# Minibinder design review: TerB family tellurite resistance protein

The target was a TerB family tellurite resistance protein from a Saprospiraceae bacterium.

Target sequence: MNKQRKPEAFYQKLAYLFYAVADADGKVEKKELVKLHEEVLAIWKAIDDSVDEFNTDLSFEIEAVFDWLEENQFSYKDALTEFKDYALEHRSLFDAEIRSKIMHTCRELAGVYRSISLQEENILHDIDRFLEIL

Starting binder: SIERIERRIEEIEEILEVLEEEYEEYKKELKEAIKEGDDDAQEEAFEILRRLKKQIVKLQLTKEMLEKELKALQ

Backbone model:
Amino acid sequence: MNKQRKPEAFYQKLAYLFYAVADADGKVEKKELVKLHEEVLAIWKAIDDSVDEFNTDLSFEIEAVFDWLEENQFSYKDALTEFKDYALEHRSLFDAEIRSKIMHTCRELAGVYRSISLQEENILHDIDRFLEIL
Amino acid sequence: SIERIERRIEEIEEILEVLEEEYEEYKKELKEAIKEGDDDAQEEAFEILRRLKKQIVKLQLTKEMLEKELKALQ
């Protein structure tokens, strides 16, 4: 079975999730933006079914949408709901490898500071449980 | 207020049309640069595409937000 390319919406909705984790404490800071960029380059740029250079531009949407959500002070709870709704509607896009990569990036974003807040622990636990039953 | 939202949406649509057209043109330039093995041209086209995509996505999202606001007023 050939891997299929992820649709544009997949990358856009990942940004909603990552924003929700980053904004759970009520503020997104520069360290989180830098960490997101590192995760896009290390993980998300390479998840397409090929290293076709046309496909690498879709991963830039993670950062573009994240920036937009932050600029507009979007509710982190609404952002989490947007992601969950998308994932439930598109379960086949979220295999075990993708779910593992998602949890990794979420943990990296929450761990930008040395201590993880109670709010971050709660949202990470919620996401982990959601992805397990997806 | 409705008229201002409608005007703003129309402005965004006009800008998006231009940006999407530019995006497609630079995709063609990237494809040619790859085919020719021109590393400098590839890097230049890629950075332009990256910037254009950010602009396009942000405008699309702003338009969607404005469309929701407009629907709520009607």
């Amino acid at each position: 079975m050939n891997k299929q390319r992820k649709p544009e919406a997949f990358y856009q909705k990942l940004a909603y999730l990552f924003y929700a984790v980053a904004d759970a404490d009520g503020k997104v800071e520069k360290k989180e933006l830098v960490k997101l960029h590192e995760e896009v380059l290390a993980i998300w740029k390479a998840i397409d079914d090929s290293v076709d250079e046309f496909n690498t531009d879709l991963s830039f949407e993670i950062e573009a949408v994240f920036d937009w959500l932050e600029e507009n002070q979007f509710s982190y709870k609404d952002a989490l709901t947007e992601f969950k709704d998308y994932a439930l509607e598109h379960r086949s896009l979220f295999d075990a490898e993708i779910r593992s990569k998602i949890m990794h990036t979420c943990r990296e974003l929450a761990g930008v500071y040395r201590s993880i807040s109670l709010q971050e622990e709660n949202i990470l636990h919620d996401i982990d449980r959601f992805l397990e039953i997806l | 207020s409705i008229e201002r939202i409608e005007r703003r949406i129309e402005e965004i649509e006009e800008i998006l049309e231009v940006l999407e057209e530019e995006y497609e043109e630079y995709k063609k330039e990237l494809k040619e640069a790859i085919k020719e093995g021109d590393d400098d041209a590839q890097e230049e086209a890629f950075e332009i595409l990256r910037r254009l995509k950010k602009q396009i996505v942000k405008l699309q999202l702003t338009k969607e937000m404005l469309e929701k606001e407009l629907k709520a007023l009607q």

All structures and binding outcomes here were predicted by computation, not measured.

## 1. K58L and L61A

On the binder's second helix, K58 lay against target D67 and W68 and formed a salt bridge with E71, while L61 packed against target V65 and W68. With both mutations in place, the binder was predicted to bind more loosely. No reliable pose emerged. Losing either the charge pair or the leucine's bulk could have been responsible.

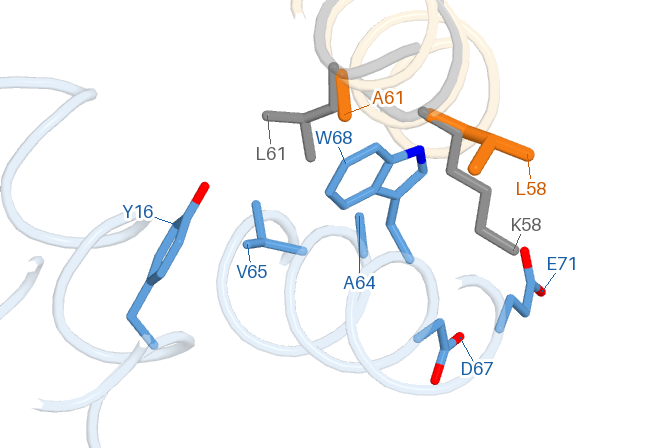
K58L and L61A overlaid on the earlier pose near target V65, D67, W68 and E71, with old side chains gray, new ones orange and target residues blue. Here and below, any dashes link polar atoms that lie close in one sampled model; only those that persist from model to model count as bonds in the text.

## 2. L61F

Binder L61 rested on target V65 and W68. L61F was expected to leave affinity about intact, so the parent sequence stayed. The ring kept both partners and reached target Q12, while binder L30 lost target F54. The site apparently had room for a larger hydrophobic group without rewarding it.

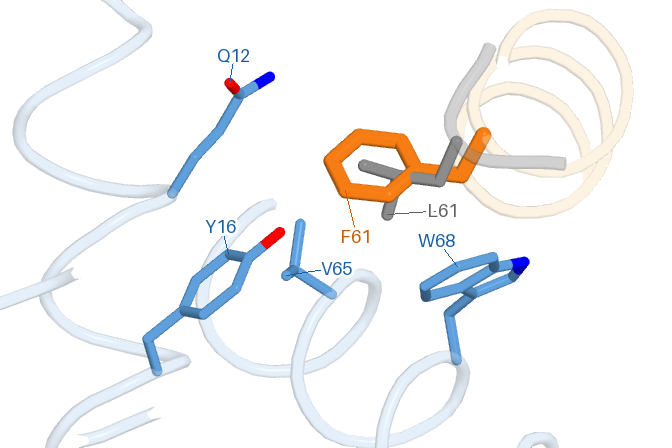
L61F beside target Q12, Y16, V65 and W68.

## 3. K27L and K58L

Binder K27, on the first helix, grazed target F54, and K58 met target D67, W68 and E71. The predicted verdict was reduced binding. The mutant had no dependable pose. K58L had now appeared in two weaker mutants, suggesting that its charge mattered, though it was never tested alone.

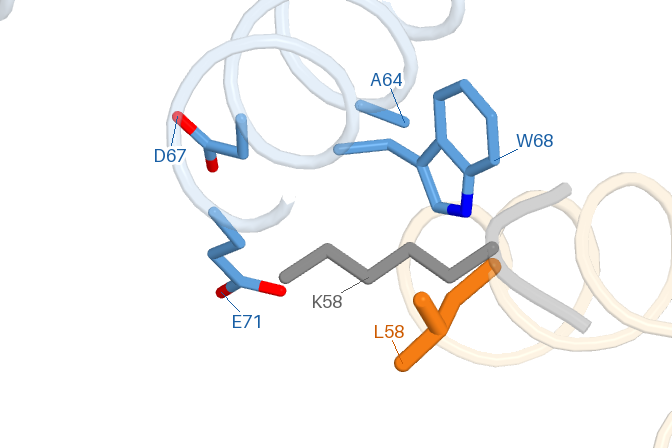
K58L near target A64, D67, W68 and E71.

## 4. K54R and T62I

Binder K54 leaned on target A64, and T62 hydrogen-bonded to target W68. Together, the mutations pushed predicted binding downward, and the binder could not be placed with confidence. Isoleucine cannot make threonine's side-chain hydrogen bond, but the bulkier arginine may also have contributed.

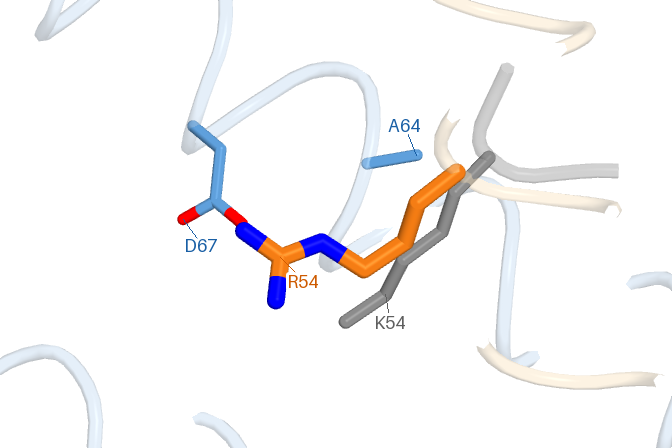
K54R near target A64 and D67.

## 5. F46M

Binder F46, on the second helix, sat against target F60. The mutant was judged about neutral for predicted binding and was not kept. Methionine still covered F60, which suggested that this contact did not require an aromatic ring.

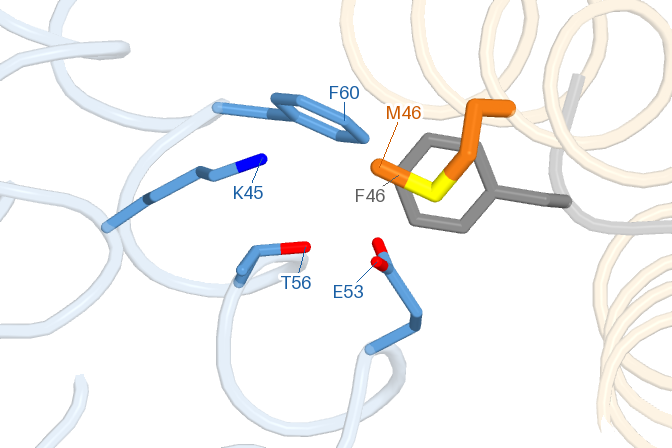
F46M with target K45, E53, T56 and F60.

## 6. R50I and V57H

Binder R50 hydrogen-bonded to target H37, lay on F60 and paired with E63, while V57 nestled against target E61 and A64. The computed binding call was weaker than for the parent sequence. No trustworthy pose remained. Isoleucine gave up arginine's polar interactions, and histidine may have crowded a site suited to valine.

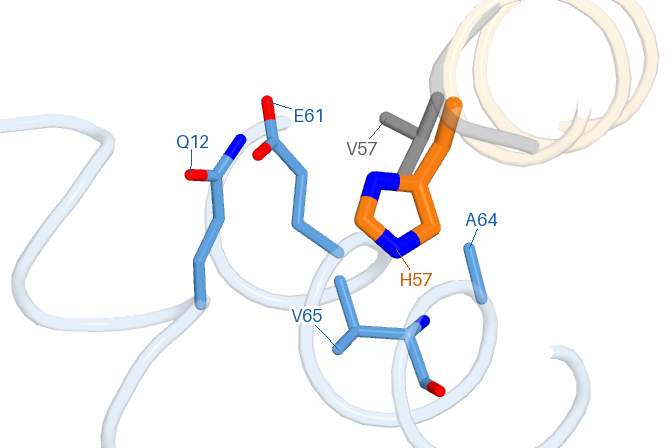
V57H overlaid on the earlier pose near target Q12, E61, A64 and V65.

## 7. L61M

Binder L61 contacted target V65 and W68. Once methionine replaced it, the binder was predicted to bind much as before, and the parent sequence stood. M61 retained both contacts, although binder I34 lost target E53. Like phenylalanine, methionine seemed an adequate hydrophobic substitute.

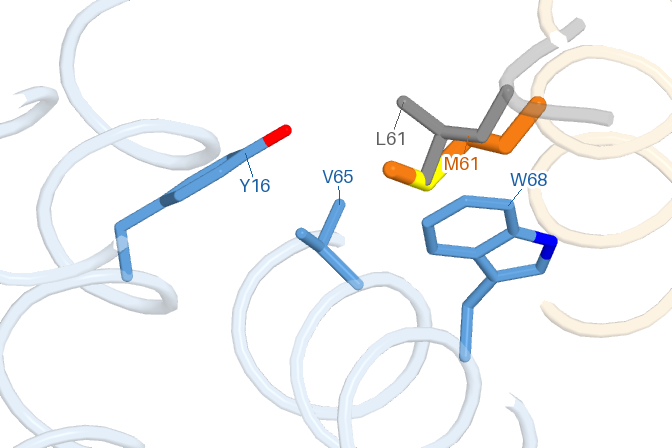
L61M beside target Y16, V65 and W68.

## 8. K27R and K28E

On the binder's first helix, K27 brushed target F54, and K28 had no lasting target contact. The pair was expected to raise affinity greatly, and this mutant became the parent sequence. R27 lightly touched target F54 and D57, while E28 stayed clear of the target. Arginine may have suited the acidic surface near D57, but such faint contacts did not explain so large a gain, and neither mutation was isolated.

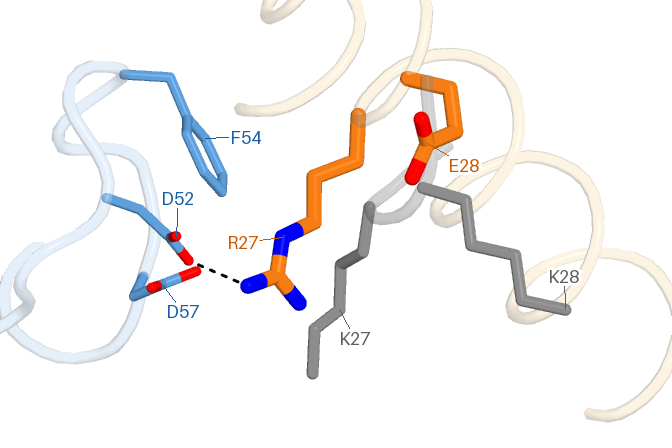
K27R and K28E with target D52, F54 and D57.

## 9. E43M and F46M

On the binder's second helix, E43 had no stable target contact, and F46 lay on target F60. The predicted verdict was improved binding, and both mutations were carried forward. M43 remained out of contact and M46 only skimmed F60, but binder Q60 gained a hydrogen bond to target E8. Removing a negative charge may have helped against this acidic target. However, F46M had been neutral alone only in a different parent sequence, so E43M could not take sole credit.

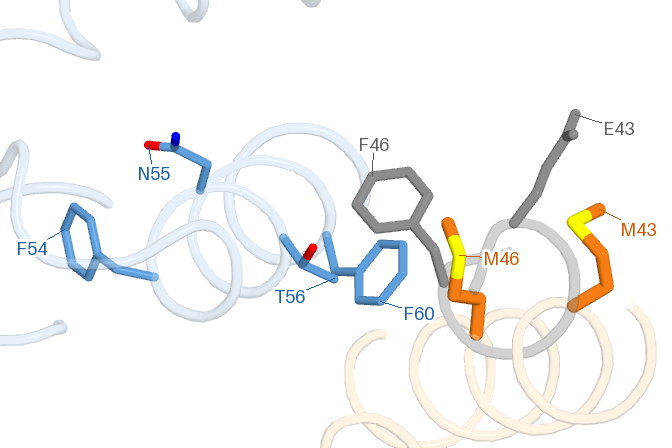
F46M and E43M with target F54, N55, T56 and F60.

## 10. V57A and L61I

Binder V57 now packed against target A64 and V65, and L61 against target Y16 and W68. These mutations drove predicted binding sharply downward, leaving no credible pose. Alanine may have left a gap, and isoleucine, which branches closer to the backbone, may have fitted poorly in leucine's place.

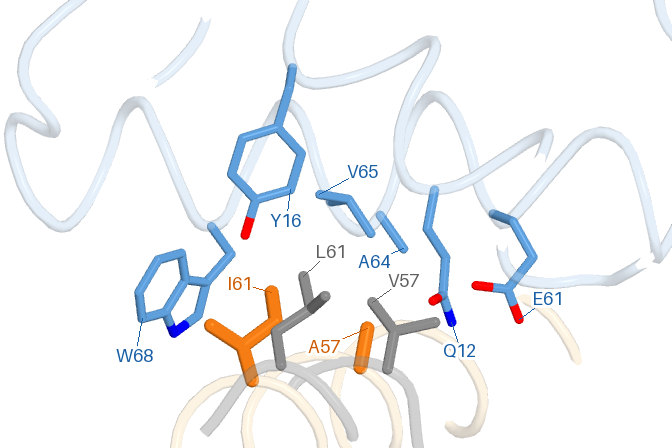
L61I and V57A among target Q12, Y16, A64, V65 and W68.

## 11. K53W and E64W

Binder K53 formed salt bridges with target E8 and E61 and lay along F60 and E61. Binder E64 paired with target K13 but sat near the like-charged E82. The mutant was predicted to be strongly destabilizing for binding, and its pose was uncertain. Bulky, uncharged tryptophans probably cost more in charge pairing and fit than any relief from E82 repulsion could repay.

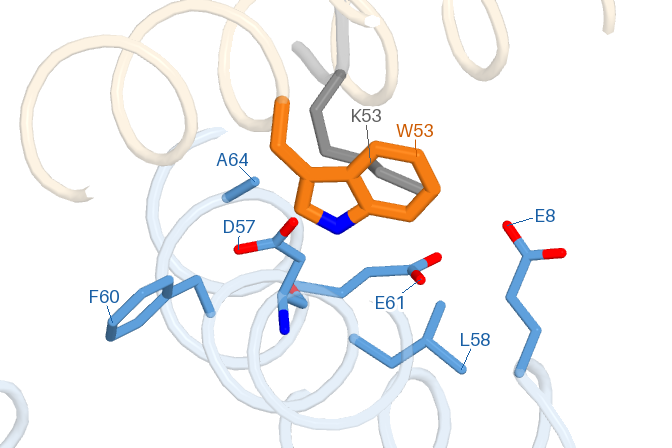
K53W near target E8, D57, F60, E61 and A64.

## 12. L61Y and K68R

Binder L61 touched target Y16 and W68, while K68 paired with target E82 close to the like-charged K13. The computed binding call fell far below that of the parent sequence. Y61 rested on target V65 and W68, and R68 held no steady contact. Binder M46 and R50 reached target K45 and H37, respectively, but binder K53 lost target E8, and binder Q60 lost target E8 and Q12. Tyrosine may have disturbed the fit, though the missing E82 salt bridge could also have mattered.

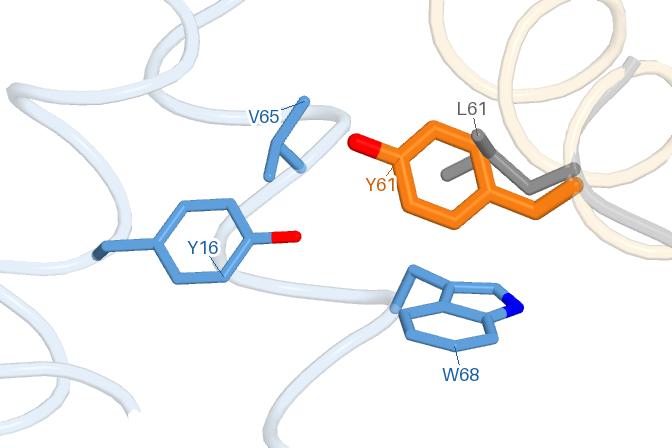
L61Y near target Y16, V65 and W68, with the old binder overlaid on the new pose.

## 13. M46Y and V57Y

Binder M46 just reached target F60, and V57 sat against target A64 and V65. With both tyrosines installed, the binder was predicted to bind far more loosely. No convincing pose was found. Position 46 had previously accommodated a ring, so crowding at 57 seemed the likelier, though unproven, cause.

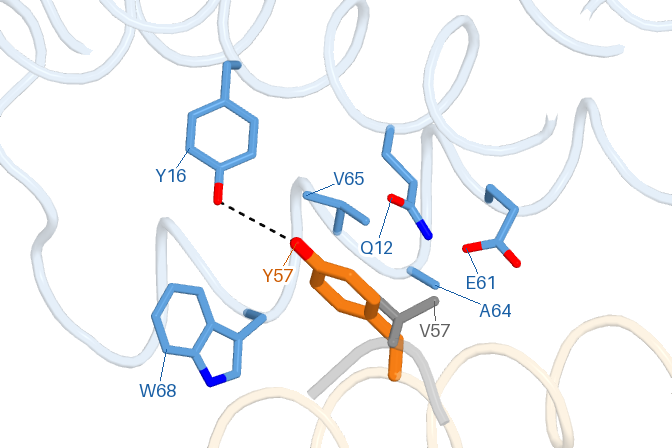
V57Y among target Y16, E61, A64, V65 and W68.

## 14. Y23K

Binder Y23, on the first helix, lay against target D57 and hydrogen-bonded to it. Y23K was expected to leave affinity roughly intact and was not retained. Lysine formed a salt bridge with D57, and binder R27 and L30 gained packing nearby. Meanwhile, binder K53 lost target E8, and binder Q60 lost target E8 and Q12. These gains and losses may have cancelled.

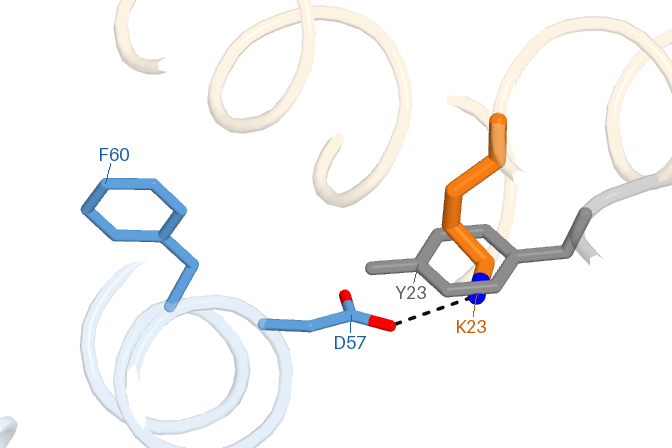
Y23K beside target D57 and F60.

## 15. M65Q

Binder M65, late in the second helix, rested on target W68. The predicted verdict was improved binding, making this mutant the parent sequence. Q65 kept the W68 contact, and binder M46 gained packing against target T56. A polar amide may have suited this edge of the interface better, although the contacts offered no clear explanation.

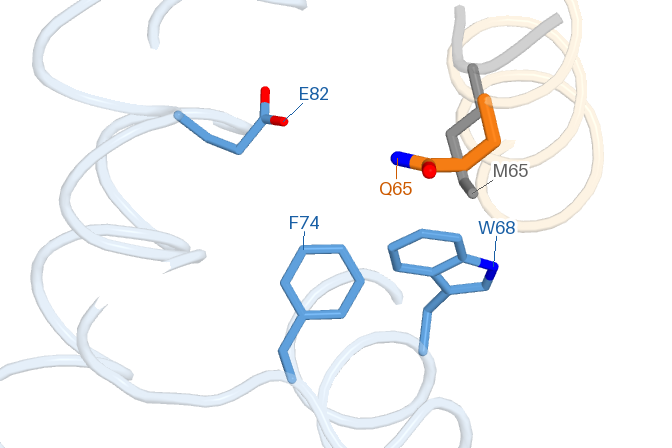
M65Q near target W68, F74 and E82.

## 16. K31L and L61Y

Binder K31 formed a salt bridge with target E53, and L61 lay against target Y16 and W68. The pair pushed predicted binding steeply downward. L31 made no lasting contact, while Y61 met target W68, F74 and E82. Binder Q65 traded target W68 for E82, binder K53 and K68 reached target A64 and D85, respectively, and binder M46 lost target T56. Both L61Y mutants had left Y16 and fared badly, casting suspicion on tyrosine, but the lost E53 salt bridge was another possible cause.

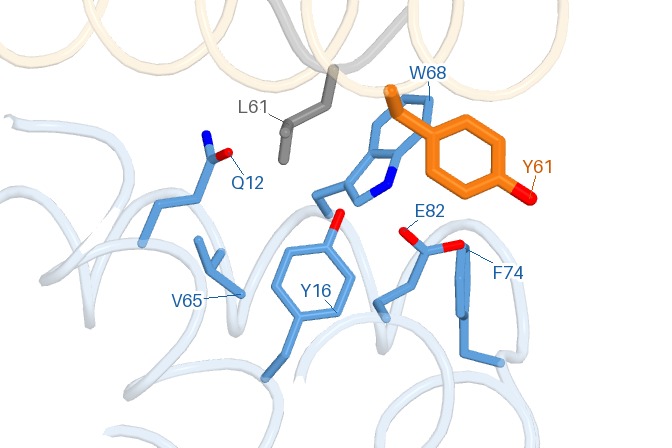
L61Y among target Y16, V65, W68, F74 and E82.

## 17. E20K

Binder E20, on the first helix, had no steady contact with the target. Reversing its charge was predicted to be strongly destabilizing for binding. K20 made no contact either, but the pose shifted. Binder Y23 lost its hydrogen bond to target D57, and R27 lost salt bridges to target E53 and D57, while binder K54 and T62 picked up target A64 and W68, respectively. The effect was presumably indirect, perhaps through charge interactions within the binder.

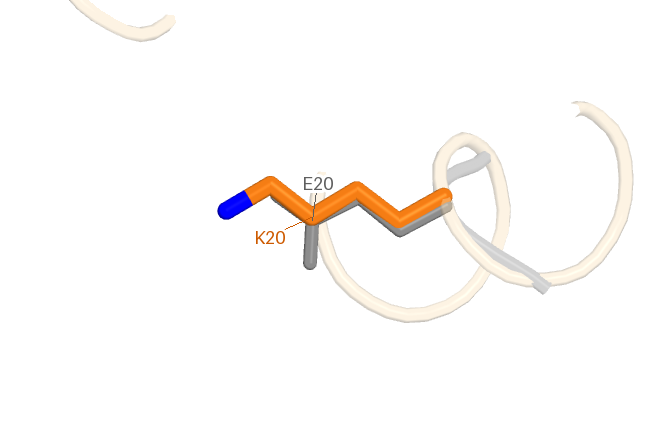
E20K, with the old binder overlaid on the new pose and no target residue close enough to draw.

## The best design and what the target favored

The best design was mutant 15, carrying K27R, K28E, E43M, F46M and M65Q. It had a confidently modelled interface and was predicted to bind far better than the starting binder.

Final binder: SIERIERRIEEIEEILEVLEEEYEEYREELKEAIKEGDDDAQMEAMEILRRLKKQIVKLQLTKEQLEKELKALQ

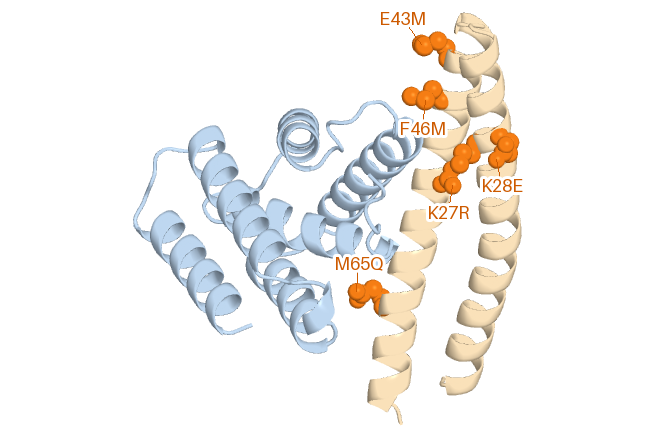
The final complex, with the target pale blue, the binder pale orange and side chains that differ from the start as orange spheres.

The predictions favored a hydrophobic center on the binder's second helix: compact V57 against target A64 and V65, and L61 against target Y16 and W68. Phenylalanine and methionine were tolerated at 61 in the starting binder, and either served at 46, beside target F60. Binder K58 and Q65 flanked target W68, with glutamine preferred to methionine at 65.

Around that center, the models favored positive side chains facing target acids. Binder R27 paired with target E53 and D57, K31 with E53, R50 with E63, K53 with E8 and E61, K54 with D67, and K68 with E82. Binder E64 complemented target K13, and position 23 accepted tyrosine or lysine as a partner for target D57.

The predictions disfavored replacing interface charges with hydrophobic residues, changing the size of V57, and placing alanine, isoleucine or tyrosine at 61, although all that evidence came from paired mutations. The clearest single warning was E20K: even against this acidic target, adding positive charge outside the interface sharply lowered predicted binding.